# Designing a minibinder against a serine aminopeptidase S33 domain-containing protein

The target is a serine aminopeptidase S33 domain-containing protein from Pseudomonadota; the sequence shown may be only one domain of it.

Target sequence: MFEEILERFKILSINYSIFEGFEDLKKSFKNFPYNPDIILGWSLGGQISLRLIEDKIFSPKLLILIAPPFQMVKDEKIQAGMSIKTYNDFFQSLSKDLDATLKKFSVLSIMNDKNKAQIIKNLEISDENHQKLLIWLKELKDFSCFNLDFTNIPQTLFFTGAGDMVVHSSQSKYFAERIKDFELHNFDNCGHAPHFSDKELFNNILIKKLKYLNLF

Starting binder, 93 residues: SARFSFSNFEEAAEIVEEILDRLGEALRDKDKDEAKEAVSDILDVYAEALLRADDDEDLDPLNRKLQDFEDETGVDVFELGIAAFLGSDDDDN

Folding the sequences together gives this model.
């Protein structure tokens, strides 16, 4: 199923972790000669995708978001986030021992999932860059989708895992209030990676939507 | 480099069981720091096991130890880990 999608589309995969934060990534694509019909963003990648669309770097016909944080660190405006103390502890742990911290995070991100071994193979971080990952983690703390203008966000297919403890599924309501054409799919027994946990269901929903939009 | 060394999933489960004994004692003593450390060690062992697993059935030895602990104590180790390392500072768990 997932391979069927790969065979029918020209795919560009962007590894954000090779860039020194969002502005570096944006500069790299500012004069990119292609405008994708579809953008898929997972977690931080979903937040990056929204920012690129707001900045008019890309103007897709369909946005696919998987477990993106609306705002990673909780405050008065959003309670379903990580406390600042917990964020600081995670940042310090990552700074001191990347491998140990990523392993612990990987377990916690999939603990409520029915397909852990399959997911872990897809959660490996690029060997590229401890320092760039720290930059992105800091930007994840500092950024909030409360600061985005959603006027130009296209129809959006939105996926969450009901057991997601990295980005609580209730954060989807903040996106639903702001995205004009919003279709939510909340996967039972899935954590932070529903698209890897239940690939068949994910692909069936995606292909059905693409056919409806005459993009498949 | 791994913090815990094991040759197979049964050895990993034995290590988890020893750490679960530490966790049980810490919970009975209400020692939050020691409980947090024990949970962190369990997560480290489980992470190494996950990286070596071909499918979820390879984890059955570890999962049985965690389930036995939950059956005996009422404590879900992963929910405790979420509260301790990803969640709010509030003591809801």
């Amino acid at each position: 199923m997932f391979e069927e999608i790969l065979e029918r589309f020209k795919i560009l995969s962007i590894n954000y972790s090779i860039f020194e934060g969002f502005e570096d990534l944006k500069k790299s694509f500012k004069n990119f000669p292609y405008n994708p019909d579809i953008i898929l963003g997972w977690s931080l990648g979903g937040q990056i995708s929204l920012r690129l669309i707001e900045d008019k770097i890309f103007s897709p016909k369909l946005l696919i978001l998987i477990a993106p944080p609306f705002q990673m660190v909780k405050d008065e405006k959003i309670q379903a986030g990580m406390s600042i103390k917990t964020y600081n502890d995670f940042f310090q742990s990552l700074s001191k021992d990347l491998d140990a911290t990523l392993k612990k995070f990987s377990v916690l991100s999939i603990m409520n999932d029915k397909n852990k071994a399959q997911i872990i193979k897809n959660l490996e971080i690029s060997d590229e860059n401890h320092q760039k990952l720290l930059i992105w983690l800091k930007e994840l703390k500092d950024f909030s989708c409360f600061n985005l203008d959603f006027t130009n966000i296209p129809q959006t297919l939105f996926f969450t895992g009901a057991g997601d403890m990295v980005v609580h599924s209730s954060q989807s309501k903040y996106f639903a209030e702001r995205i004009k054409d919003f279709e939510l799919h909340n996967f039972d027994n899935c954590g932070h990676a529903p698209h890897f946990s239940d690939k068949e269901l994910f692909n069936n929903i995606l292909i059905k939507k693409l056919k409806y939009l005459n993009l498949f | 480099s791994a913090r815990f060394s094991f040759s197979n999933f049964e050895e990993a489960a034995e290590i988890v069981e020893e750490i679960l004994d530490r966790l049980g004692e810490a919970l009975r003593d209400k020692d939050k720091d020691e409980a947090k450390e024990a949970v962190s060690d369990i997560l480290d062992v489980y992470a190494e096991a996950l990286l070596r697993a071909d499918d979820d059935e390879d984890l059955d030895p570890l999962n049985r130890k965690l389930q036995d602990f939950e059956d005996e104590t009422g404590v879900d180790v992963f929910e405790l880990g979420i509260a301790a390392f990803l969640g709010s500072d509030d003591d809801d768990n």

Structures and binding outcomes alike are computed here, and none of them has been measured.

## 1. Ser40→Thr

The first working design is the starting binder itself. Its Ser40 sits on helix 2 and hydrogen-bonds to the target's Lys104. The swap to Thr keeps the hydroxyl and adds a methyl group.

This is predicted to impair binding severely, so Ser40 stays. The model finds no trustworthy placement for the variant, which leaves no new contacts to read. A plausible inference is that there is little room for the extra methyl beside Lys104.

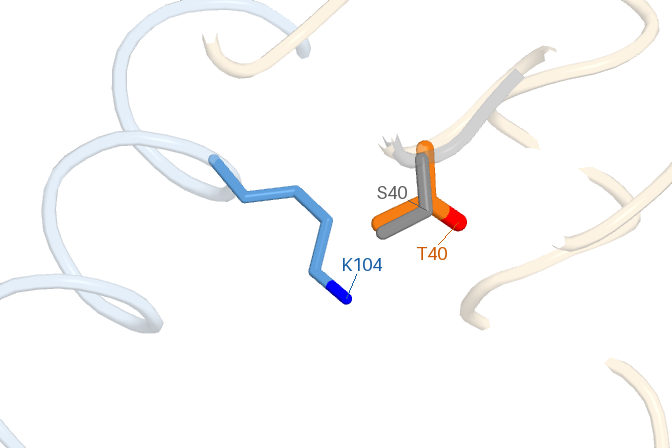
Close-up of Ser40→Thr laid onto the earlier design's pose, with the old side chain in gray, the new one in orange and the target's Lys104 in blue. The close-ups each come from a single predicted structure, whose polar contacts are dashed; the text counts only contacts that most of the models share.

## 2. Ser40→Asn + Leu86→Asn

Ser40 is swapped again, this time together with Leu86 on helix 4. In the working design, Leu86 rests against the target's Phe105 and Leu108, while Ser40 keeps its hydrogen bond to Lys104.

Predicted affinity is far lower, and both swaps are dropped. Once more the model gives no reliable pose. Putting a polar amide where Leu86 meets two apolar residues probably costs something, but the two swaps came together and neither can be blamed alone.

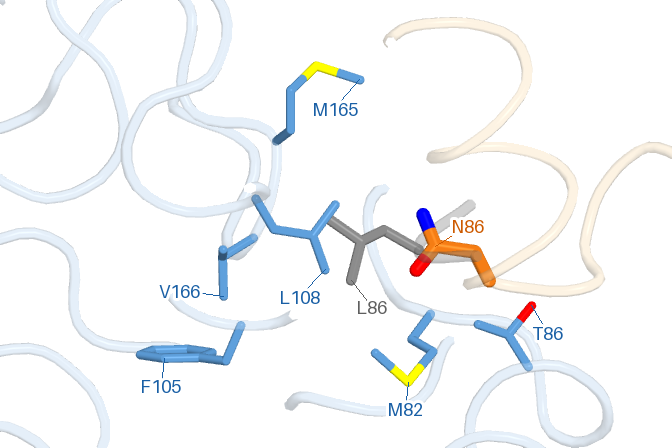
Close-up of Leu86→Asn, with the target's Met82, Thr86, Phe105, Leu108, Met165 and Val166.

## 3. Asp54→Thr + Leu86→Ile

Asp54 lies in a loop and only grazes the target's Ala117 and Lys121. Leu86 still lies against Phe105 and Leu108, and Ile would keep it apolar while changing its shape.

The pair is predicted to impair binding, though less drastically than the previous two designs. Neither swap is kept. The pose is again too uncertain to show what replaced the old contacts, so the contacts don't explain the result or say which swap matters.

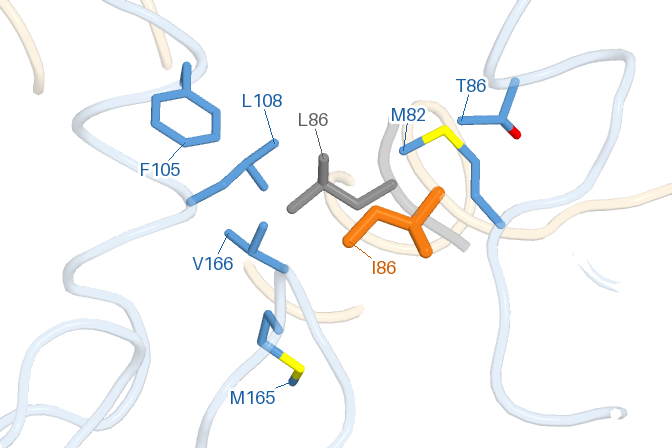
Close-up of Leu86→Ile, with the target's Met82, Thr86, Phe105, Leu108, Met165 and Val166.

## 4. Ile82→Ala

Ile82, on helix 4, presses against two target methionines, Met111 and Met165. Ala cuts the side chain down to a single methyl.

This swap is predicted to improve binding by a large margin, and Ala82 joins the working design. Ala82 still meets Met165 but no longer Met111, and the backbone of the binder's Gly87 now hydrogen-bonds with the backbone of the target's Ser83. The smaller side chain may let this end of the binder settle better, though that is an inference.

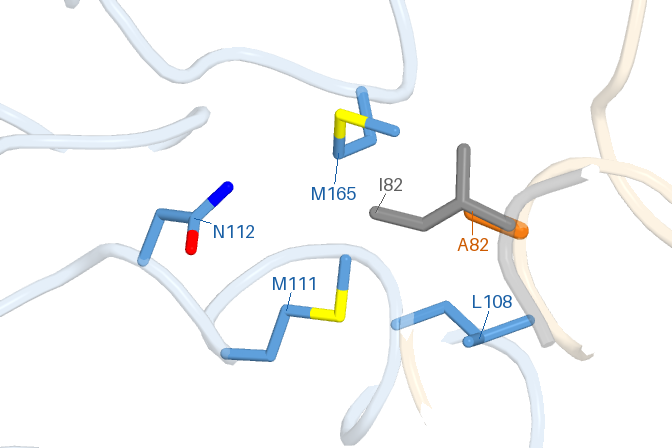
Close-up of Ile82→Ala, with the target's Leu108, Met111, Asn112 and Met165.

## 5. Ser5→Thr

Ser5 is in the loop near the start of the binder and has no steady contact with the target. Thr is a conservative change, with a hydroxyl in both cases.

Predicted affinity is essentially unchanged, and the working design keeps Ser5. Thr5 has no steady target contact either, which fits the flat result.

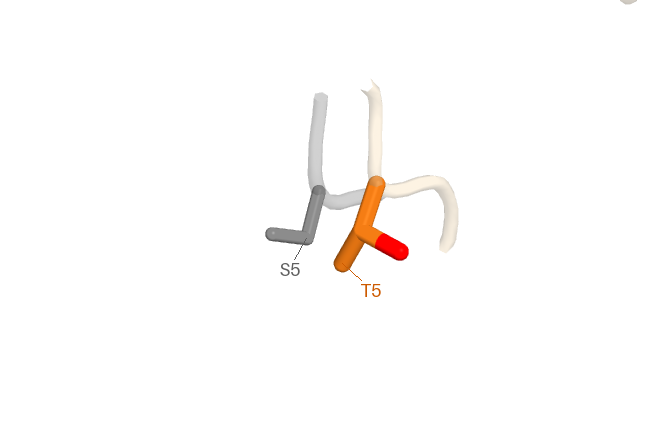
Close-up of Ser5→Thr, where no target residue is close enough to be drawn.

## 6. Ser88→Tyr

Ser88 follows helix 4 in a loop. Its backbone hydrogen-bonds to the target's Lys74, and the residue also rests against that lysine. Tyr brings a large aromatic ring with a hydroxyl.

The prediction barely moves, so Ser88 stays. Tyr88 does find new partners: it lies against the target's Gly81 and His168, and its side chain hydrogen-bonds to the backbone of Val166. However, the contacts to Lys74 go, as does a hydrogen bond from Gly87's backbone to Thr86. Gains and losses may simply cancel.

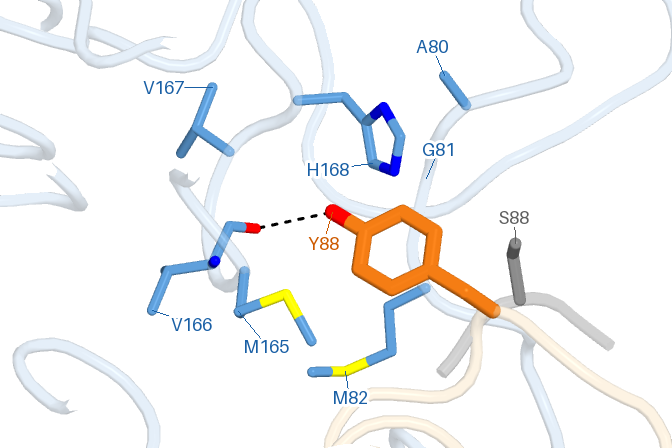
Close-up of Ser88→Tyr, with the target's Ala80, Gly81, Met82, Met165, Val166, Val167 and His168.

## 7. Ala82→Gln + Phe85→Leu

Both residues are on helix 4. Ala82 touches the target's Met165, and Phe85 lies against Leu108. Gln makes the first position longer and polar; Leu makes the second smaller and no longer aromatic.

Together they are predicted to impair binding, and the working design keeps Ala82 and Phe85. Gln82 gains a side-chain hydrogen bond to the backbone of Leu108 and touches both Leu108 and Met165, while Leu85 still reaches Leu108. Elsewhere, Phe78 loses Val107 and Ser88 loses its packing against Lys74. Those losses may outweigh the new hydrogen bond, but the two swaps cannot be separated.

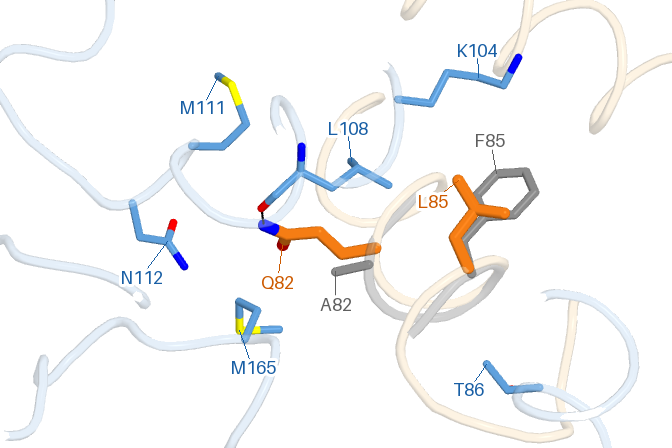
Close-up of Ala82→Gln and Phe85→Leu, with the target's Thr86, Lys104, Leu108, Met111, Asn112 and Met165.

## 8. Glu79→Arg + Ser88→Arg

Glu79, on helix 4, makes only slight contact with the target's Met165. Ser88 has its backbone hydrogen bond to Lys74 and sits against that residue. Both become long and positively charged.

The pair is predicted to improve binding, and both arginines enter the working design. Arg88 now lies along Met165, Arg79 just reaches Met111, and the binder's Tyr46 picks up Val107. Several polar contacts disappear: Lys36 with the target's Asp89, Asp56 with Lys116, and Gly87 with Ser83. Arg88's longer side chain and its fuller contact with Met165 may help, but no design tests either arginine alone.

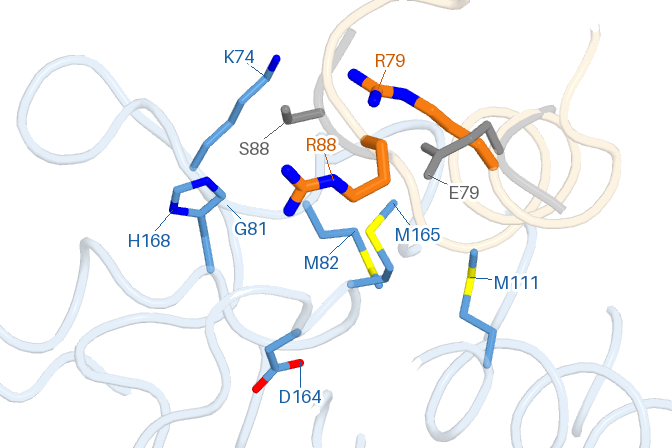
Close-up of Ser88→Arg and Glu79→Arg, with the target's Lys74, Gly81, Met82, Met111, Asp164, Met165 and His168.

## 9. Leu59→Tyr

Leu59 is on helix 3 and has no steady contact with the target. Tyr is bulkier and carries a hydroxyl.

Predicted affinity is much lower, and Leu59 is retained. Tyr59 merely brushes the target's Ala117. Meanwhile nearby Asp56 loses its contact with Lys116 and its side-chain hydrogen bond to the backbone of Ala117. The larger ring probably disturbs Asp56's placement.

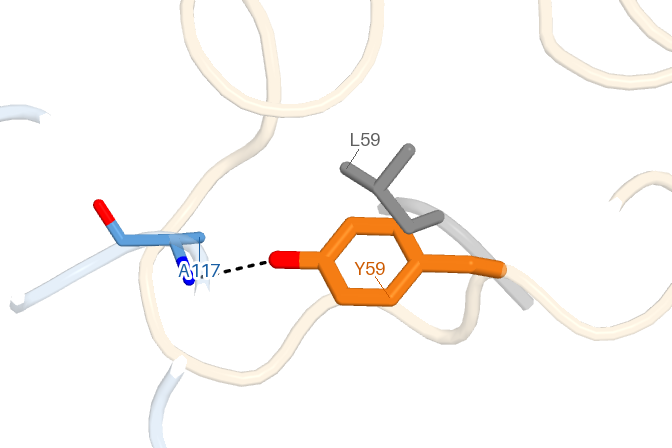
Close-up of Leu59→Tyr, with the target's Ala117.

## 10. Ala47→Gln

Ala47 is on helix 2, against the target's Lys103. Gln offers more reach and a polar end.

The swap is predicted to impair binding, so Ala47 remains. Gln47 actually touches more of the target, meeting Lys103, Val107 and Ile120. In exchange, Tyr46 loses Val107 and Glu48 loses its salt bridge with Lys103. The longer side chain seems to crowd out its neighbors' contacts.

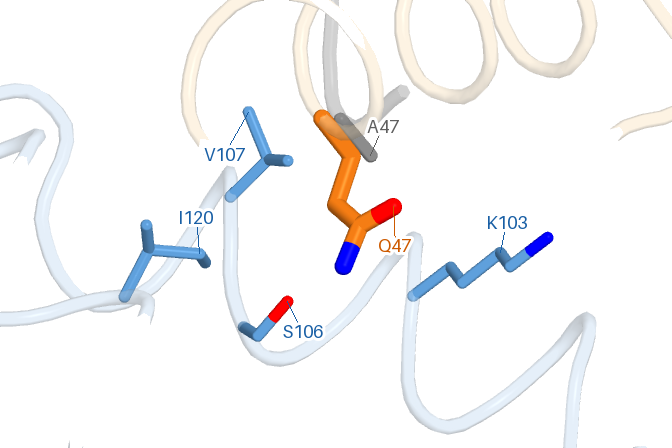
Close-up of Ala47→Gln, with the target's Lys103, Ser106, Val107 and Ile120.

## 11. Leu43→Ser

Leu43, also on helix 2, lies against the target's Lys104, Val107 and Leu108. Ser is smaller and polar.

Binding is predicted to suffer badly, and the working design keeps Leu43. Ser43 has only faint contact with the same three residues. Lys36 regains a salt bridge with the target's Asp89, though it also sits near the like-charged Lys85, and Tyr46 reaches Met111. None of this appears to make up for the lost apolar surface.

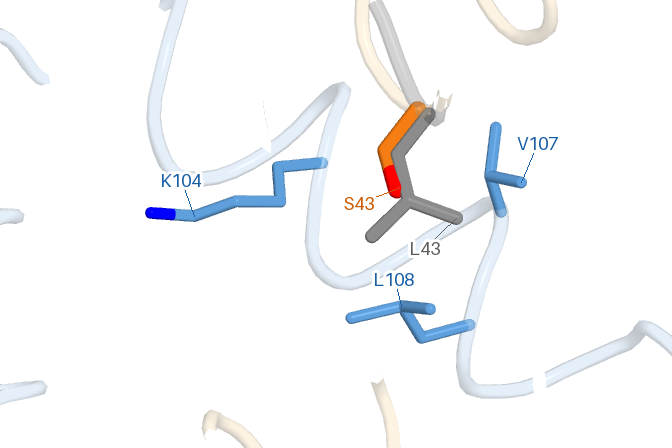
Close-up of Leu43→Ser, with the target's Lys104, Val107 and Leu108.

## 12. Ser1→Gly

Ser1, at the very start of the binder, hydrogen-bonds to the target's Asp99. Gly removes the side chain.

Predicted affinity is lower, and Ser1 stays. Gly1 has no steady contact with the target, so the likeliest reason is the lost hydrogen bond to Asp99.

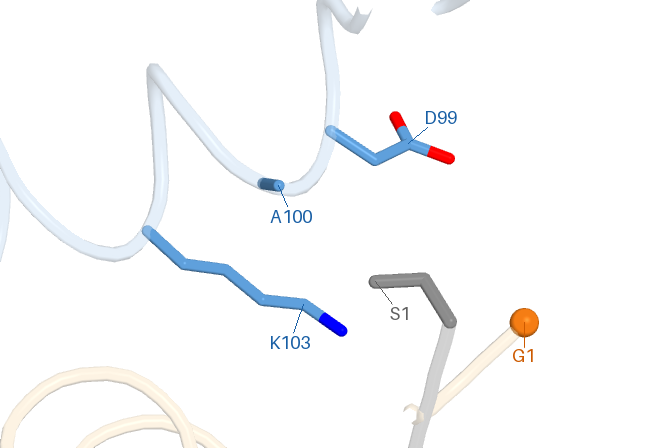
Close-up of Ser1→Gly, with the target's Asp99, Ala100 and Lys103.

## 13. Asp44→Leu

Asp44, on helix 2, has only a passing contact with the target's Lys103. Leu trades its negative charge for an apolar side chain.

This is predicted to improve binding, and Leu44 is carried forward. It lies against Ala100, Lys103 and Lys104, and the binder's Arg3 gains a salt bridge with Asp99, while Phe85 loses contact with Lys104. A likely reason is that Leu covers Ala100 and the carbon chains of the lysines better than Asp does.

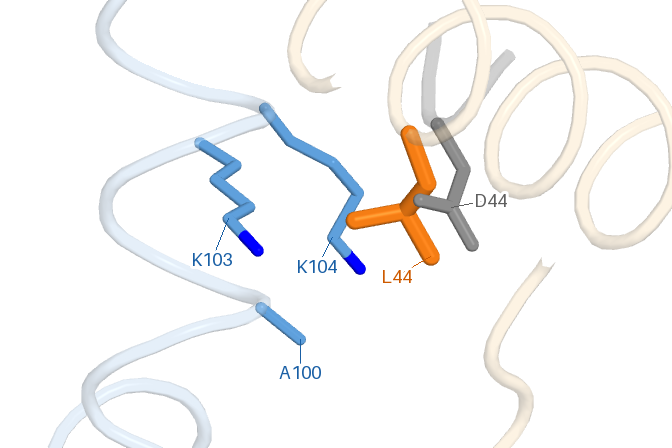
Close-up of Asp44→Leu, with the target's Ala100, Lys103 and Lys104.

## 14. Gly87→Val

Gly87 is in the loop after helix 4 and lightly touches the target's Thr86. Val adds a branched apolar side chain.

The swap is predicted to impair binding strongly, and Gly87 is kept. Val87 makes only marginal contact with Ser83 and Met165. Ala82 gains Met165, but Leu44 loses Lys103 and Arg88 loses Met165. The added bulk probably shifts the binder away from contacts it had.

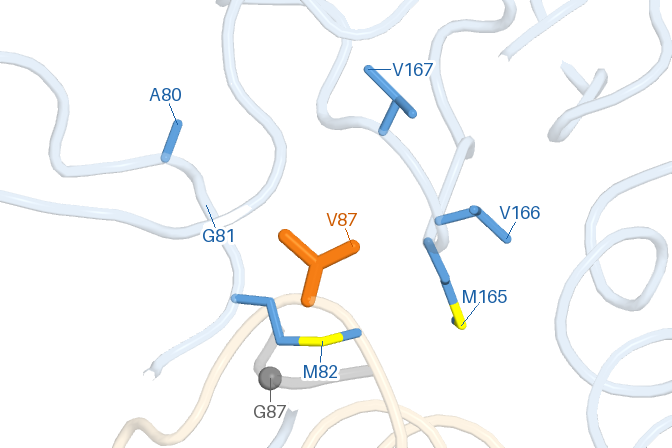
Close-up of Gly87→Val, with the old binder laid onto the new pose and the target's Ala80, Gly81, Met82, Met165, Val166 and Val167.

## 15. Phe78→Glu

Phe78, on helix 4, lies against the target's Val107 and Met111. Glu replaces the aromatic ring with a negative charge.

Predicted affinity drops sharply, and Phe78 stays. Glu78 keeps Met111 but loses Val107, and Arg3 loses its salt bridge with Asp99. Lys36 pairs with the target's Asp89, and Asp54's backbone hydrogen-bonds to Gln118, without rescuing the prediction. A charged side chain is likely a poor match for Val107 and Met111.

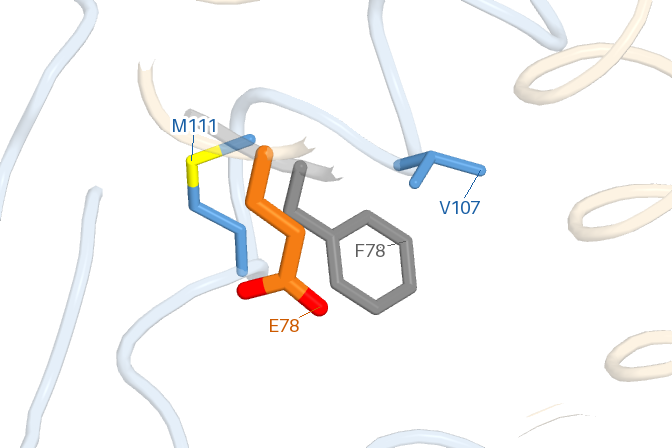
Close-up of Phe78→Glu, with the target's Val107 and Met111.

## What this target wants from a binder

The best design overall is the one carrying Ile82→Ala, Glu79→Arg, Ser88→Arg and Asp44→Leu, and its predicted affinity is far higher than the starting binder's.

Final binder sequence: SARFSFSNFEEAAEIVEEILDRLGEALRDKDKDEAKEAVSDILLVYAEALLRADDDEDLDPLNRKLQDFEDETGVDVFRLGAAAFLGRDDDDN

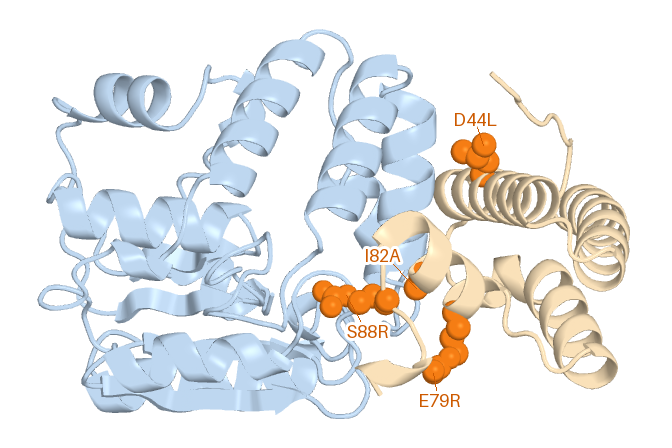
The whole final complex, with the target in pale blue, the binder in pale orange and the side chains that differ from the start as orange spheres.

The predictions favor an apolar core facing the target's Val107, Leu108 and Met111. Leu43 and Phe78 carry much of it, and a polar or charged replacement at either is costly. Leu86 appears to belong to the same core, but it was only ever changed alongside another residue. Next to it, Leu44 does better than Asp against Ala100, Lys103 and Lys104.

Small residues matter too. Ala is favored over Ile at 82, Ala over Gln at 47, and Gly over Val at 87. Ser40 is best left alone, since even Thr is predicted to be harmful.

Polar contacts help at the edges: Ser1 near the target's Asp97 and Asp99, Glu48 with Lys103, and Asp56 with the backbone of residues 115 to 117. Glu48 and Asp56 were never swapped themselves, so their value is inferred. At 88, Arg comes with a predicted gain, but only together with Arg79, while Tyr changes little.

The predictions advise against adding bulk just because it reaches more of the target. Gln47 does exactly that and still scores as a weaker predicted binder, and Tyr59 shows that a residue with no steady contact of its own can still upset its neighbors.